# Fitting a nanobody to an Arm DNA-binding domain

How does a binder grip a surface where positive charges, negative charges and nonpolar side chains lie close together? That is the problem posed by this site on an Arm DNA-binding domain-containing protein from Flavobacteriaceae, where strands and an adjoining loop each offer different chemistry. The structures and binding effects described here all come from computation, not from measurement.

Target sequence: MKTNQTFTVIFFTRKSRSVQNLLSIYVRITILGKRAEISLKRKIDAGQWDCIKGRGKGRSEEIRNLNAYLDQVQAKLLQCHSQLVHEDKIVSSNAIKTRFLGEDEVSRTLMDLELATKNGTKS

Starting nanobody (VHH) sequence: QLQLVESGGGLVQAGGSMRLSCAASGSISDSIIGWHRQAPGKQRELVAAIDDVVTNYDDSVKGRFTISRDNTKNTVYLQMNSLKVEDTAVYYCAREPDDMDGPFYWGQGTQVTVSS

Predicted starting complex, target first:
């Protein structure tokens, strides 16, 4: 298998357990057959989702904004992949997920500094 | 950790009305919040649920119960009208988790008793 074809990003949905016809949107990262999945904390009506394209259907402002967001998520995941490669780290689906969520040491340190700056006028 | 606290329960005569409140310790924006109930000896069942604007109701309460939310107060309400004895239960507020297989976040429950 060619290495370029082992990194994939797809968007998929699951039905809400509480609200009929409401889908919660997730992204799946696959590297070398290993998957990681992330909740995007976005919802869409089942009639508005194109499961083949992994995007919202139609041209309403709401759908265009959702699809732009999904494009941004895909771009960020590619960026996370590139960052890990550049840092000579192991590039796994879980490592990309951790970087994307800001839960690794580099991201956690930046978040801590940002919070300290925001709250650091008095303490 | 999000905490959910129910209030507003009590004793009411059949045909009466009651409003339950579910106060969250943090933001409920982008959350799916529901009311569930558990009668003695029965399993807990979904009564009503709401995301930002979309609602879902169990058939047994349609037209009688209304779920609503106030994001500025991080509170979800259940207005219960035309109460029946069979509505007697402990009512729980719950948040659907972001993890698709994760457990719901539950409140402590509030007792609703409908007398004839």
């Amino acid at each position: 298998m060619k290495t370029n074809q082992t990194f994939t990003v797809i968007f998929f949905t699951r039905k809400s357990r509480s609200v009929q016809n409401l889908l919660s949107i997730y992204v799946r990262i696959t590297i070398l057959g290993k998957r990681a999945e992330i909740s995007l904390k976005r919802k869409i009506d089942a009639g508005q989702w194109d499961c083949i394209k992994g995007r919202g259907k139609g041209r309403s402002e709401e759908i265009r904004n959702l699809n732009a967001y999904l494009d941004q998520v895909q771009a960020k995941l590619l960026q996370c992949h590139s960052q890990l490669v550049h840092e000579d780290k192991i590039v796994s689906s879980n490592a990309i997920k951790t970087r994307f969520l800001g839960e690794d040491e580099v991201s956690r340190t930046l978040m801590d500094l940002e919070l300290a700056t925001k709250n650091g006028t008095k303490s | 950790q999000l905490q959910l606290v129910e209030s507003g329960g009590g004793l009411v005569q059949a045909g009466g009305s009651m409003r339950l409140s579910c106060a969250a310790s943090g933001s409920i924006s982008d959350s799916i919040i529901g009311w569930h109930r558990q009668a003695p000896g029965k399993q807990r069942e979904l009564v009503a649920a709401i995301d930002d604007v979309v609602t879902n109701y169990d058939d047994s309460v349609k037209g009688r119960f209304t779920i609503s939310r106030d994001n500025t107060k991080n509170t979800v309400y259940l207005q219960m009208n035309s109460l029946k004895v069979e509505d007697t239960a402990v009512y729980y507020c719950a948040r659907e988790p972001d993890d698709m297989d994760g457990p719901f976040y539950w409140g402590q429950g509030t007792q609703v008793t409908v007398s004839s």

Residues are numbered sequentially along each chain, not by an antibody scheme, and belong to the binder unless marked as the target's. CDR1, CDR2 and CDR3 are the nanobody's binding loops. Each mutant is compared with the template, meaning the best design so far.

## 1. Asp98Arg

Does the Asp98Arg mutant gain or lose affinity compared with the starting template?

It loses a great deal of predicted affinity. Asp98, in CDR3, forms a salt bridge with target Lys41 and a backbone hydrogen bond to target Tyr26. The mutant cannot be placed reliably, but arginine plausibly turns attraction to the lysine into repulsion.

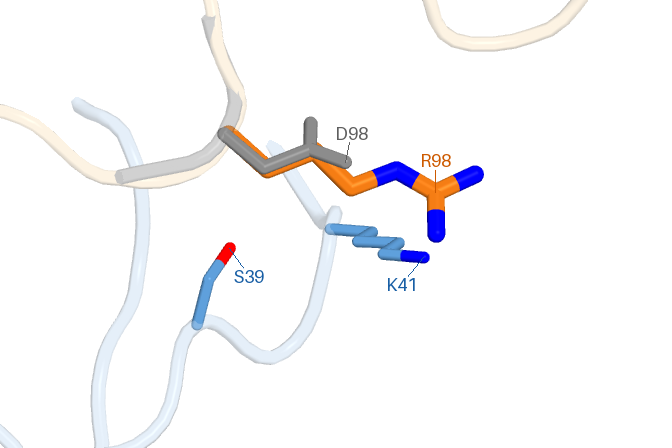
Asp98Arg is overlaid on the template's pose, with the old side chain gray, the new one orange, and target Ser39 and Lys41 blue. Throughout, dashed lines are the polar contacts of just the one model drawn; the text goes by what most predictions agree on, which may be fewer bonds.

## 2. Asn56His

Does Asn56His make the nanobody a weaker binder?

Yes, it is predicted to be weaker. Asn56, in CDR2, hydrogen-bonds to the backbone of target Ser18 and rests against target Val19. No dependable pose emerges for the mutant, though a bulkier ring may fit poorly so near the target's backbone.

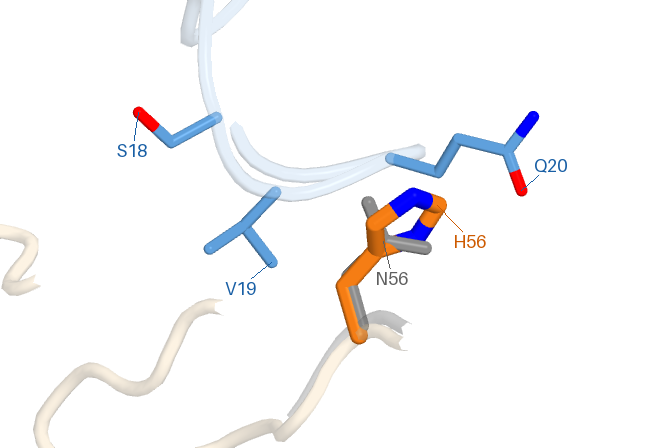
Asn56His is overlaid on the template's pose beside target Ser18, Val19 and Gln20.

## 3. Phe104Leu

What is the net effect of Phe104Leu on binding?

The prediction is a net loss. Phe104, in CDR3, lies against target Arg17. Leucine's contacts are uncertain because the mutant has no trustworthy pose, but an aromatic face generally suits arginine better than an aliphatic branch does.

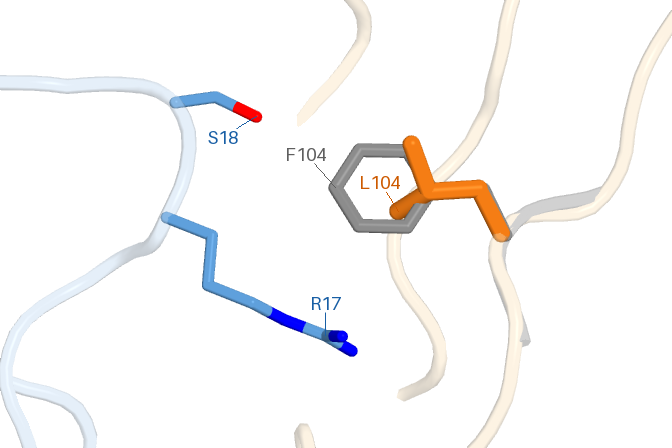
Phe104Leu is overlaid on the template's pose beside target Arg17 and Ser18.

## 4. Met100Tyr

Does the Met100Tyr mutant bind less well than the template?

No, it is predicted to bind better, and it becomes the template. Met100, in CDR3, contacts target Phe12, Arg14, Tyr26 and Glu37. Tyrosine keeps the packing against the aromatic residues and the arginine, and hydrogen-bonds to the glutamate. A ring with a polar tip seems well matched to this mixed patch.

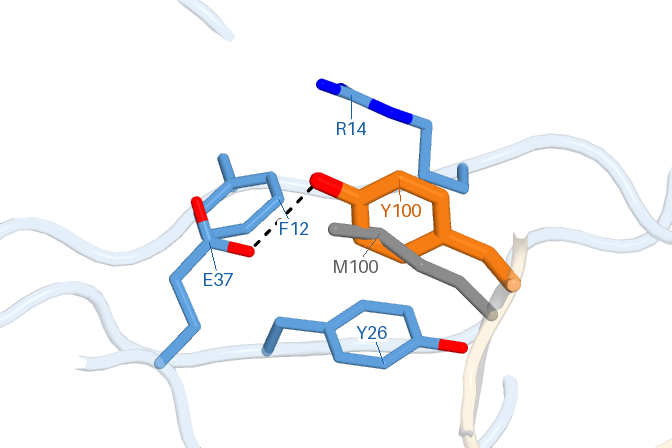
Met100Tyr is shown with target Phe12, Arg14, Tyr26 and Glu37.

## 5. Val54Lys

Does Val54Lys hurt or help binding?

It helps predicted binding and is carried forward. Val54, in CDR2, touches only target Val19. Lysine keeps that contact, reaches target Leu22 and forms a salt bridge with target Asp45. Its length probably lets the hydrocarbon stem pack while the charged end finds a partner.

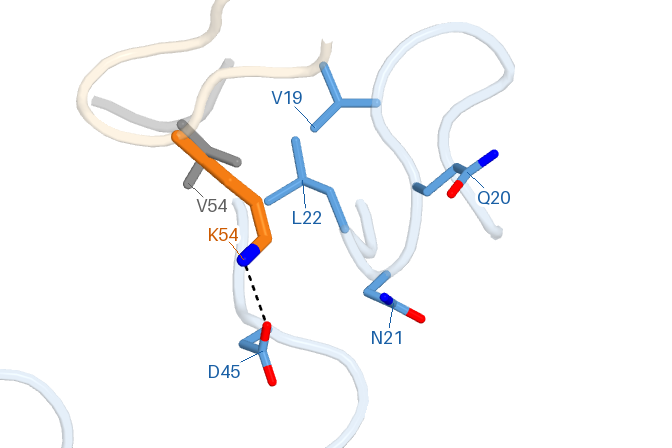
Val54Lys is shown with target Val19, Gln20, Asn21, Leu22 and Asp45.

## 6. Tyr100Gly

Is Tyr100Gly a favorable change for binding?

No, it is computed to be unfavorable. Glycine gives up the packing against target Phe12, Arg14 and Tyr26 and the hydrogen bond to target Glu37. Its backbone bonds to target Arg17, which apparently cannot make up for the missing ring.

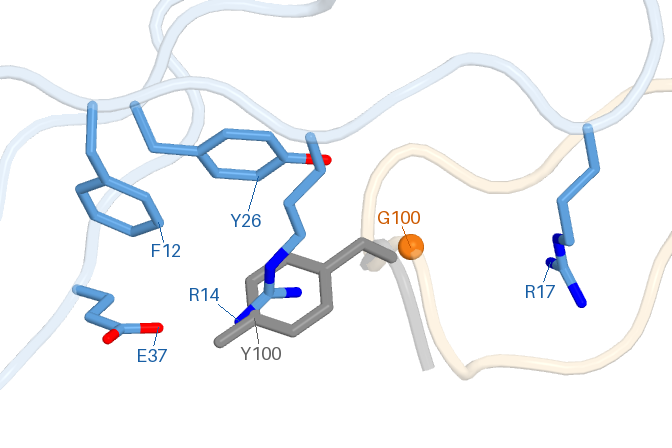
Tyr100Gly is shown with target Phe12, Arg14, Arg17, Tyr26 and Glu37.

## 7. Pro97Arg

Does the Pro97Arg mutant gain or lose affinity?

Its predicted affinity falls steeply. Pro97, in CDR3, sits against target Arg17, whereas arginine finds no lasting contact. Tyr100 also loses its packing with target Phe12 and its hydrogen bond to target Glu37, suggesting that proline holds the loop in shape.

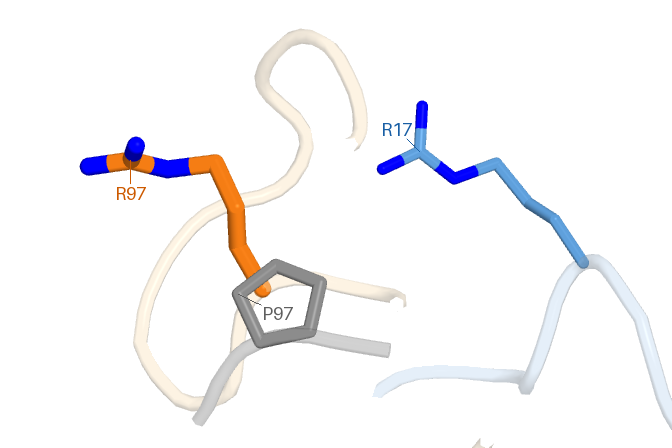
Pro97Arg is shown with target Arg17.

## 8. Ile32Phe

Does Ile32Phe make the nanobody a weaker binder?

Yes, it is expected to be much weaker. Ile32, in CDR1, nestles against target Leu22 and Lys43. The ring may be too large for this space, although the mutant yields no reliable structure to confirm that.

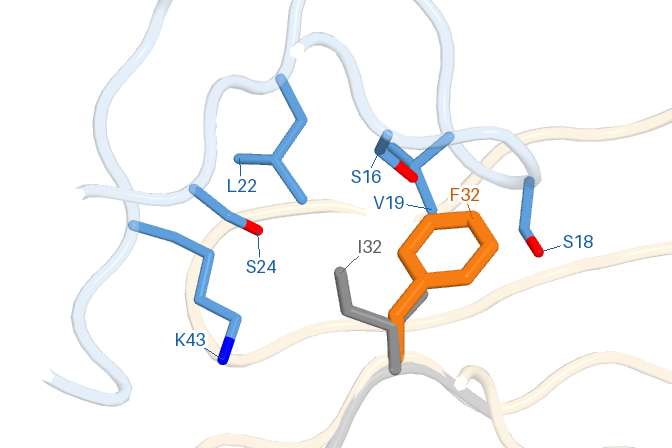
Ile32Phe is overlaid on the template's pose among target Ser16, Ser18, Val19, Leu22, Ser24 and Lys43.

## 9. Ile32Leu

What is the net effect of giving the template Ile32Leu?

A large net loss in binding is predicted. Leucine still meets target Leu22 and Lys43 and adds target Val19, and new contacts appear elsewhere, including Asp51 and Val53 with target Lys43. However, Ala49 and Asn56 lose their hold on target Ser18, and Lys54 leaves target Val19. Merely moving a side-chain branch seems to shift how CDR2 sits.

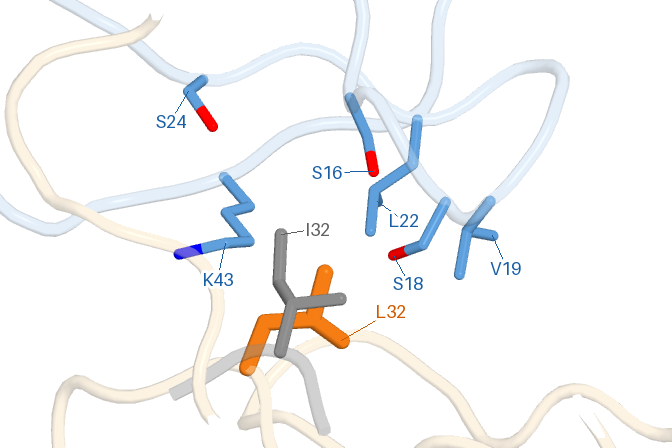
Ile32Leu is shown with target Ser16, Ser18, Val19, Leu22, Ser24 and Lys43.

## 10. Ser29Ile

Does the Ser29Ile mutant bind less well than the template?

No, it is predicted to bind about as well, and the template stays. Neither residue at this CDR1 position touches the target consistently, which probably explains the tolerance. Tyr100 gains a backbone hydrogen bond to target Arg17 without evident benefit.

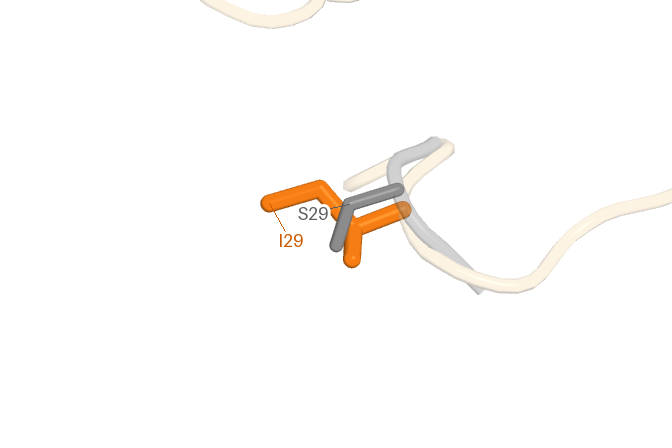
Ser29Ile is shown with no target residue near enough to draw.

## 11. Asp98Pro

Does Asp98Pro hurt or help binding?

It hurts predicted binding severely. The backbone hydrogen bond to target Tyr26 survives, but the salt bridge with target Lys41 and the contact with target Ser39 disappear. Losing the charge probably matters, and proline's rigidity may add strain.

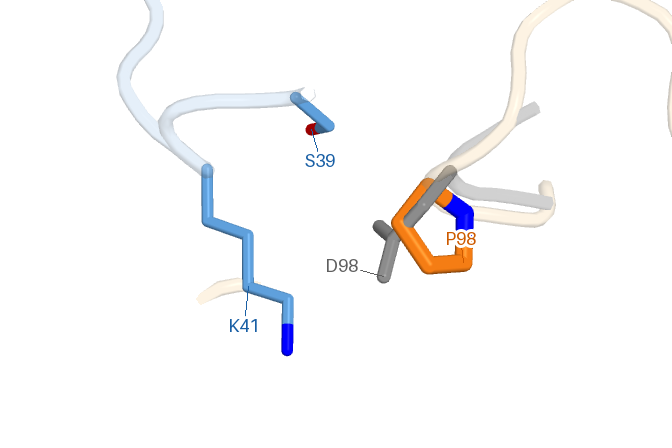
Asp98Pro is shown with target Ser39 and Lys41.

## 12. Asp98Ser

Is Asp98Ser a favorable change?

No, it is predicted to be unfavorable, though less so than proline. Serine likewise keeps the backbone bond to target Tyr26 and loses target Ser39 and Lys41, while Asn56 picks up target Gln20. That even a small polar replacement falls short points to the value of the negative charge.

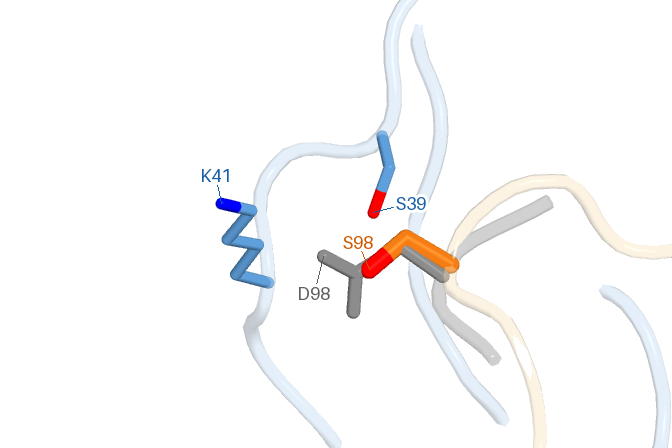
Asp98Ser is shown with target Ser39 and Lys41.

## 13. Ile32Pro

Does the Ile32Pro mutant gain or lose affinity?

It suffers a large loss of computed affinity. Proline keeps target Lys43 but trades target Leu22 for Val19. Asp30 and Asp51 gain salt bridges with target Lys41 and Lys43, respectively. Yet Lys54 parts from target Val19, Pro97 from target Arg17, and Asp98 from target Tyr26. Isoleucine's exact shape appears to seat the wider interface.

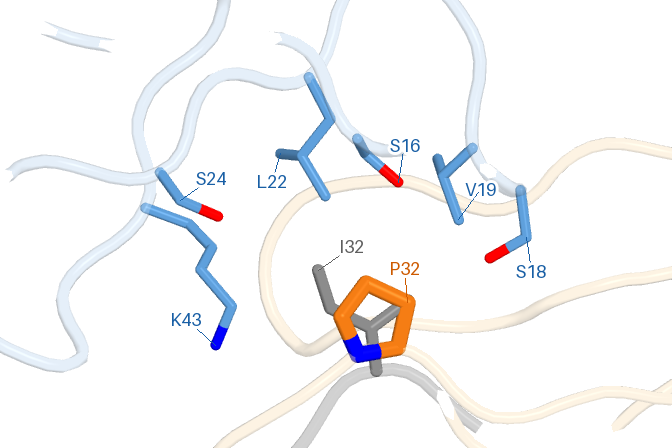
Ile32Pro is shown with target Ser16, Ser18, Val19, Leu22, Ser24 and Lys43.

## 14. Asn56Ser

Does Asn56Ser make the nanobody a weaker binder?

No, it is predicted to be stronger, and Ser56 joins Tyr100 and Lys54 in the template. Serine preserves the hydrogen bond to the backbone of target Ser18, and it also contacts target Gln20 and bonds to its backbone. Given the histidine result, a small polar side chain seems to fit this loop best.

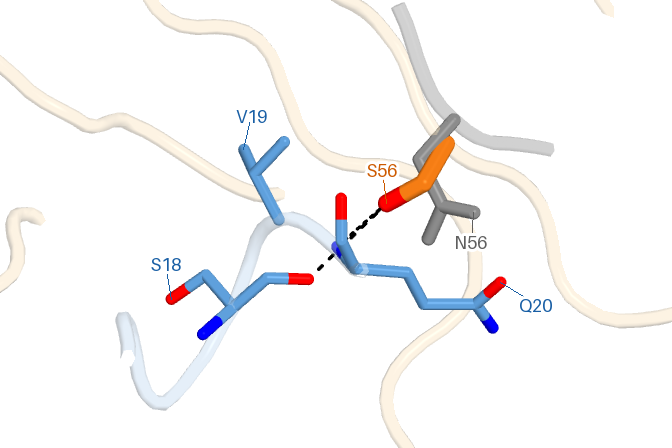
Asn56Ser is shown with target Ser18, Val19 and Gln20.

## 15. Tyr100Glu

What is the net effect of Tyr100Glu on binding?

The prediction is a heavy net loss. Glutamate forms a salt bridge with target Arg14 but abandons target Phe12, Tyr26 and Glu37. New contacts of Asp51 with target Lys43 and Ser56 with target Val19 do not compensate. Repulsion from target Glu37 may compound the lost packing.

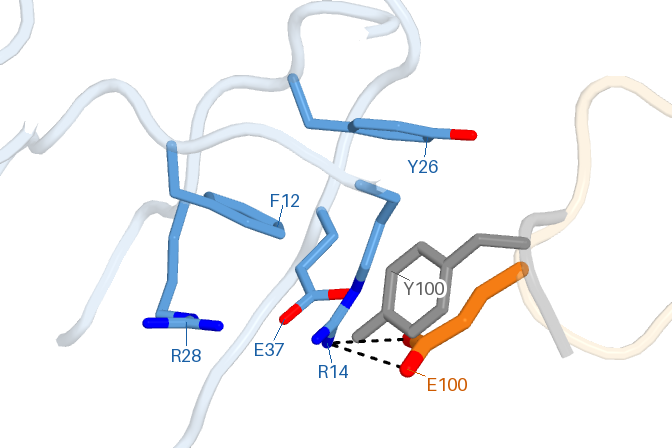
Tyr100Glu is shown with target Phe12, Arg14, Tyr26, Arg28 and Glu37.

## 16. Asp98Ser

With Ser56 now in place, does the Asp98Ser mutant bind less well than the template?

Yes, it is modelled as binding less well. The backbone bond to target Tyr26 again persists while the salt bridge with target Lys41 goes. The same result in a different template supports the inference that this charge pair matters.

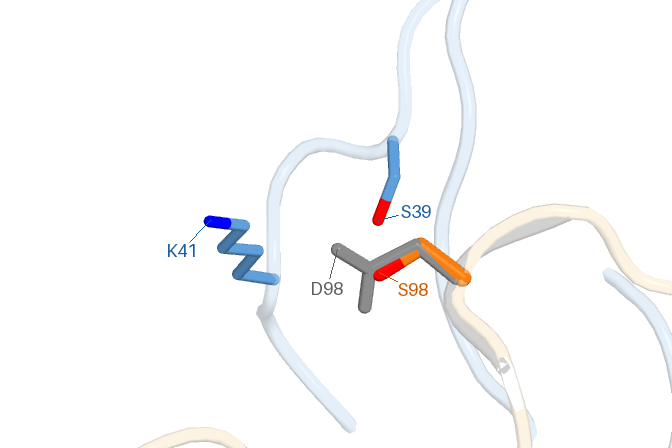
Asp98Ser is shown with target Ser39 and Lys41.

## 17. Lys54Val

Does Lys54Val hurt or help binding?

It hurts predicted binding. In this template, Lys54 lies along target Val19, Asn21 and Leu22 and pairs with target Asp45, whereas valine only grazes target Val19. Ser56 gains contact with that target valine but loses its bond to target Ser18 and its packing with target Gln20. The reversal agrees with mutant 5 in favoring lysine.

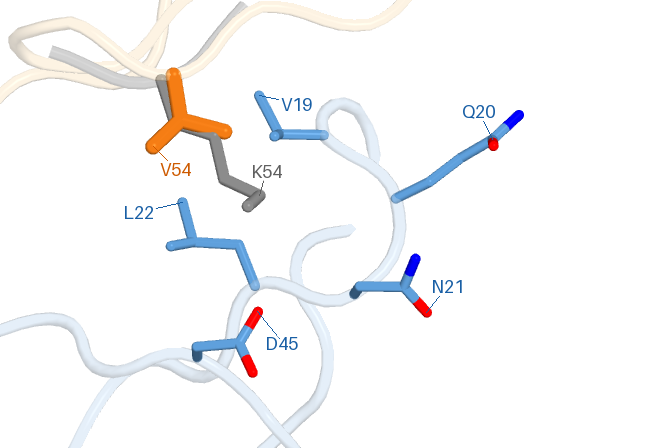
Lys54Val is shown with target Val19, Gln20, Asn21, Leu22 and Asp45.

## 18. Asp30Thr

Is Asp30Thr a favorable change?

It is predicted to be roughly neutral, so the template keeps Asp30. This CDR1 position loses contact with target Lys41 but retains its backbone hydrogen bond to target Lys43, and Ser56 gains target Val19. A bond made through the backbone probably leaves some freedom in the side chain.

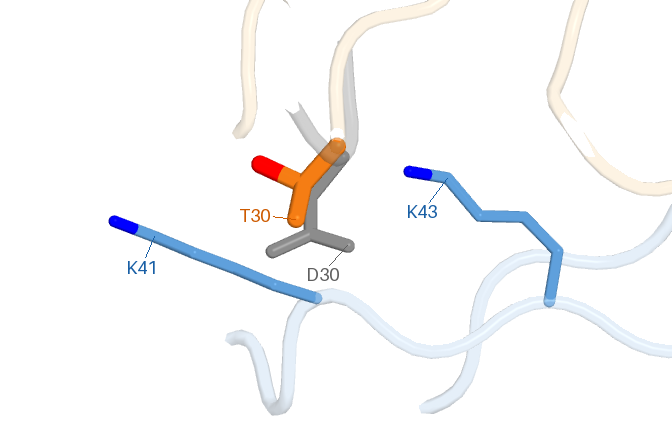
Asp30Thr is shown with target Lys41 and Lys43.

## 19. Asp51Ser

Does the Asp51Ser mutant gain or lose affinity?

It gains predicted affinity and becomes the template. Asp51, in CDR2, presses against target Leu22, while serine only brushes target Val19 and Leu22. Nearby, Val53 now meets target Leu22 and Lys43, and Ser56 meets target Val19. Removing a charge from beside nonpolar residues may lower the cost of shedding water and let these neighbors settle closer.

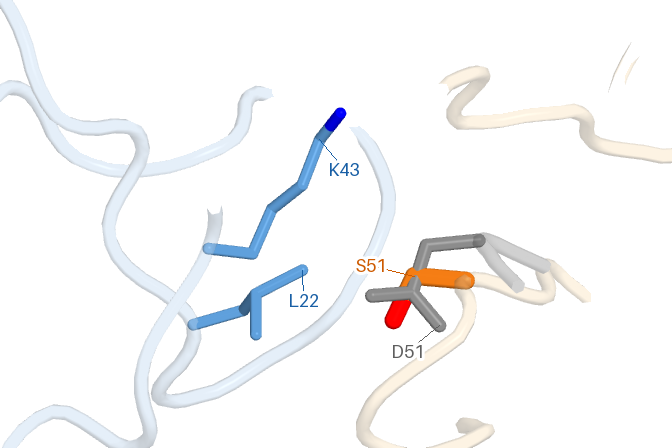
Asp51Ser is shown with target Leu22 and Lys43.

## What this target wants from a binder

The best design overall carries Asp51Ser, Val54Lys, Asn56Ser and Met100Tyr. It is predicted to bind far better than the starting nanobody, and its interface is modelled with confidence.

Final sequence: QLQLVESGGGLVQAGGSMRLSCAASGSISDSIIGWHRQAPGKQRELVAAISDVKTSYDDSVKGRFTISRDNTKNTVYLQMNSLKVEDTAVYYCAREPDDYDGPFYWGQGTQVTVSS

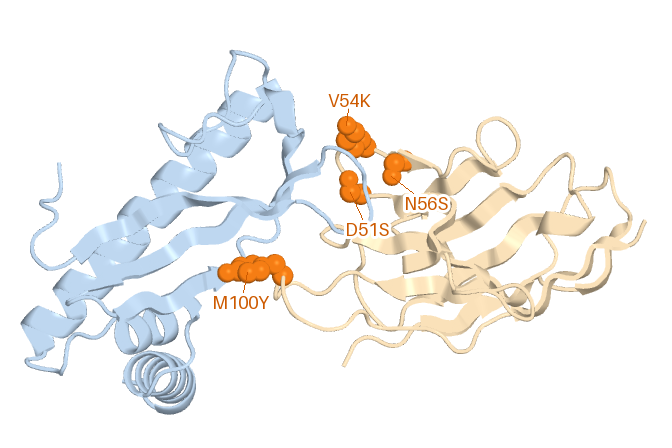
The whole final complex is shown with the target pale blue, the binder pale orange, and the side chains that differ from the start as orange spheres.

In CDR3, the predictions favor tyrosine at 100, covering target Phe12, Arg14 and Tyr26 while hydrogen-bonding to target Glu37, and aspartate at 98, paired with target Lys41. They also favor rigid Pro97 and aromatic Phe104 against target Arg17. Glu96 and Gly102 hydrogen-bond to the target loop spanning Ser16 to Ser18, and Ala49 and framework Leu46 touch target Ser18, but no substitution tests their importance.

In CDR2, the predictions favor a long, positive side chain at 54 that reaches target Asp45, a small hydrogen-bonding one at 56 for the target's loop backbone, and a small uncharged one at 51 beside target Leu22. In CDR1, they favor isoleucine at 32 over every alternative tried, even its isomer leucine, while positions 29 and 30 tolerate the substitutions made there.

The predictions weigh against reshaping position 32, replacing Pro97 with arginine, removing or reversing the charge at 98, putting a bulky ring at 56, and giving up the rings at 100 and 104. They favor new contacts that leave the existing fit intact, since even an added salt bridge can accompany weaker predicted binding when established packing is lost.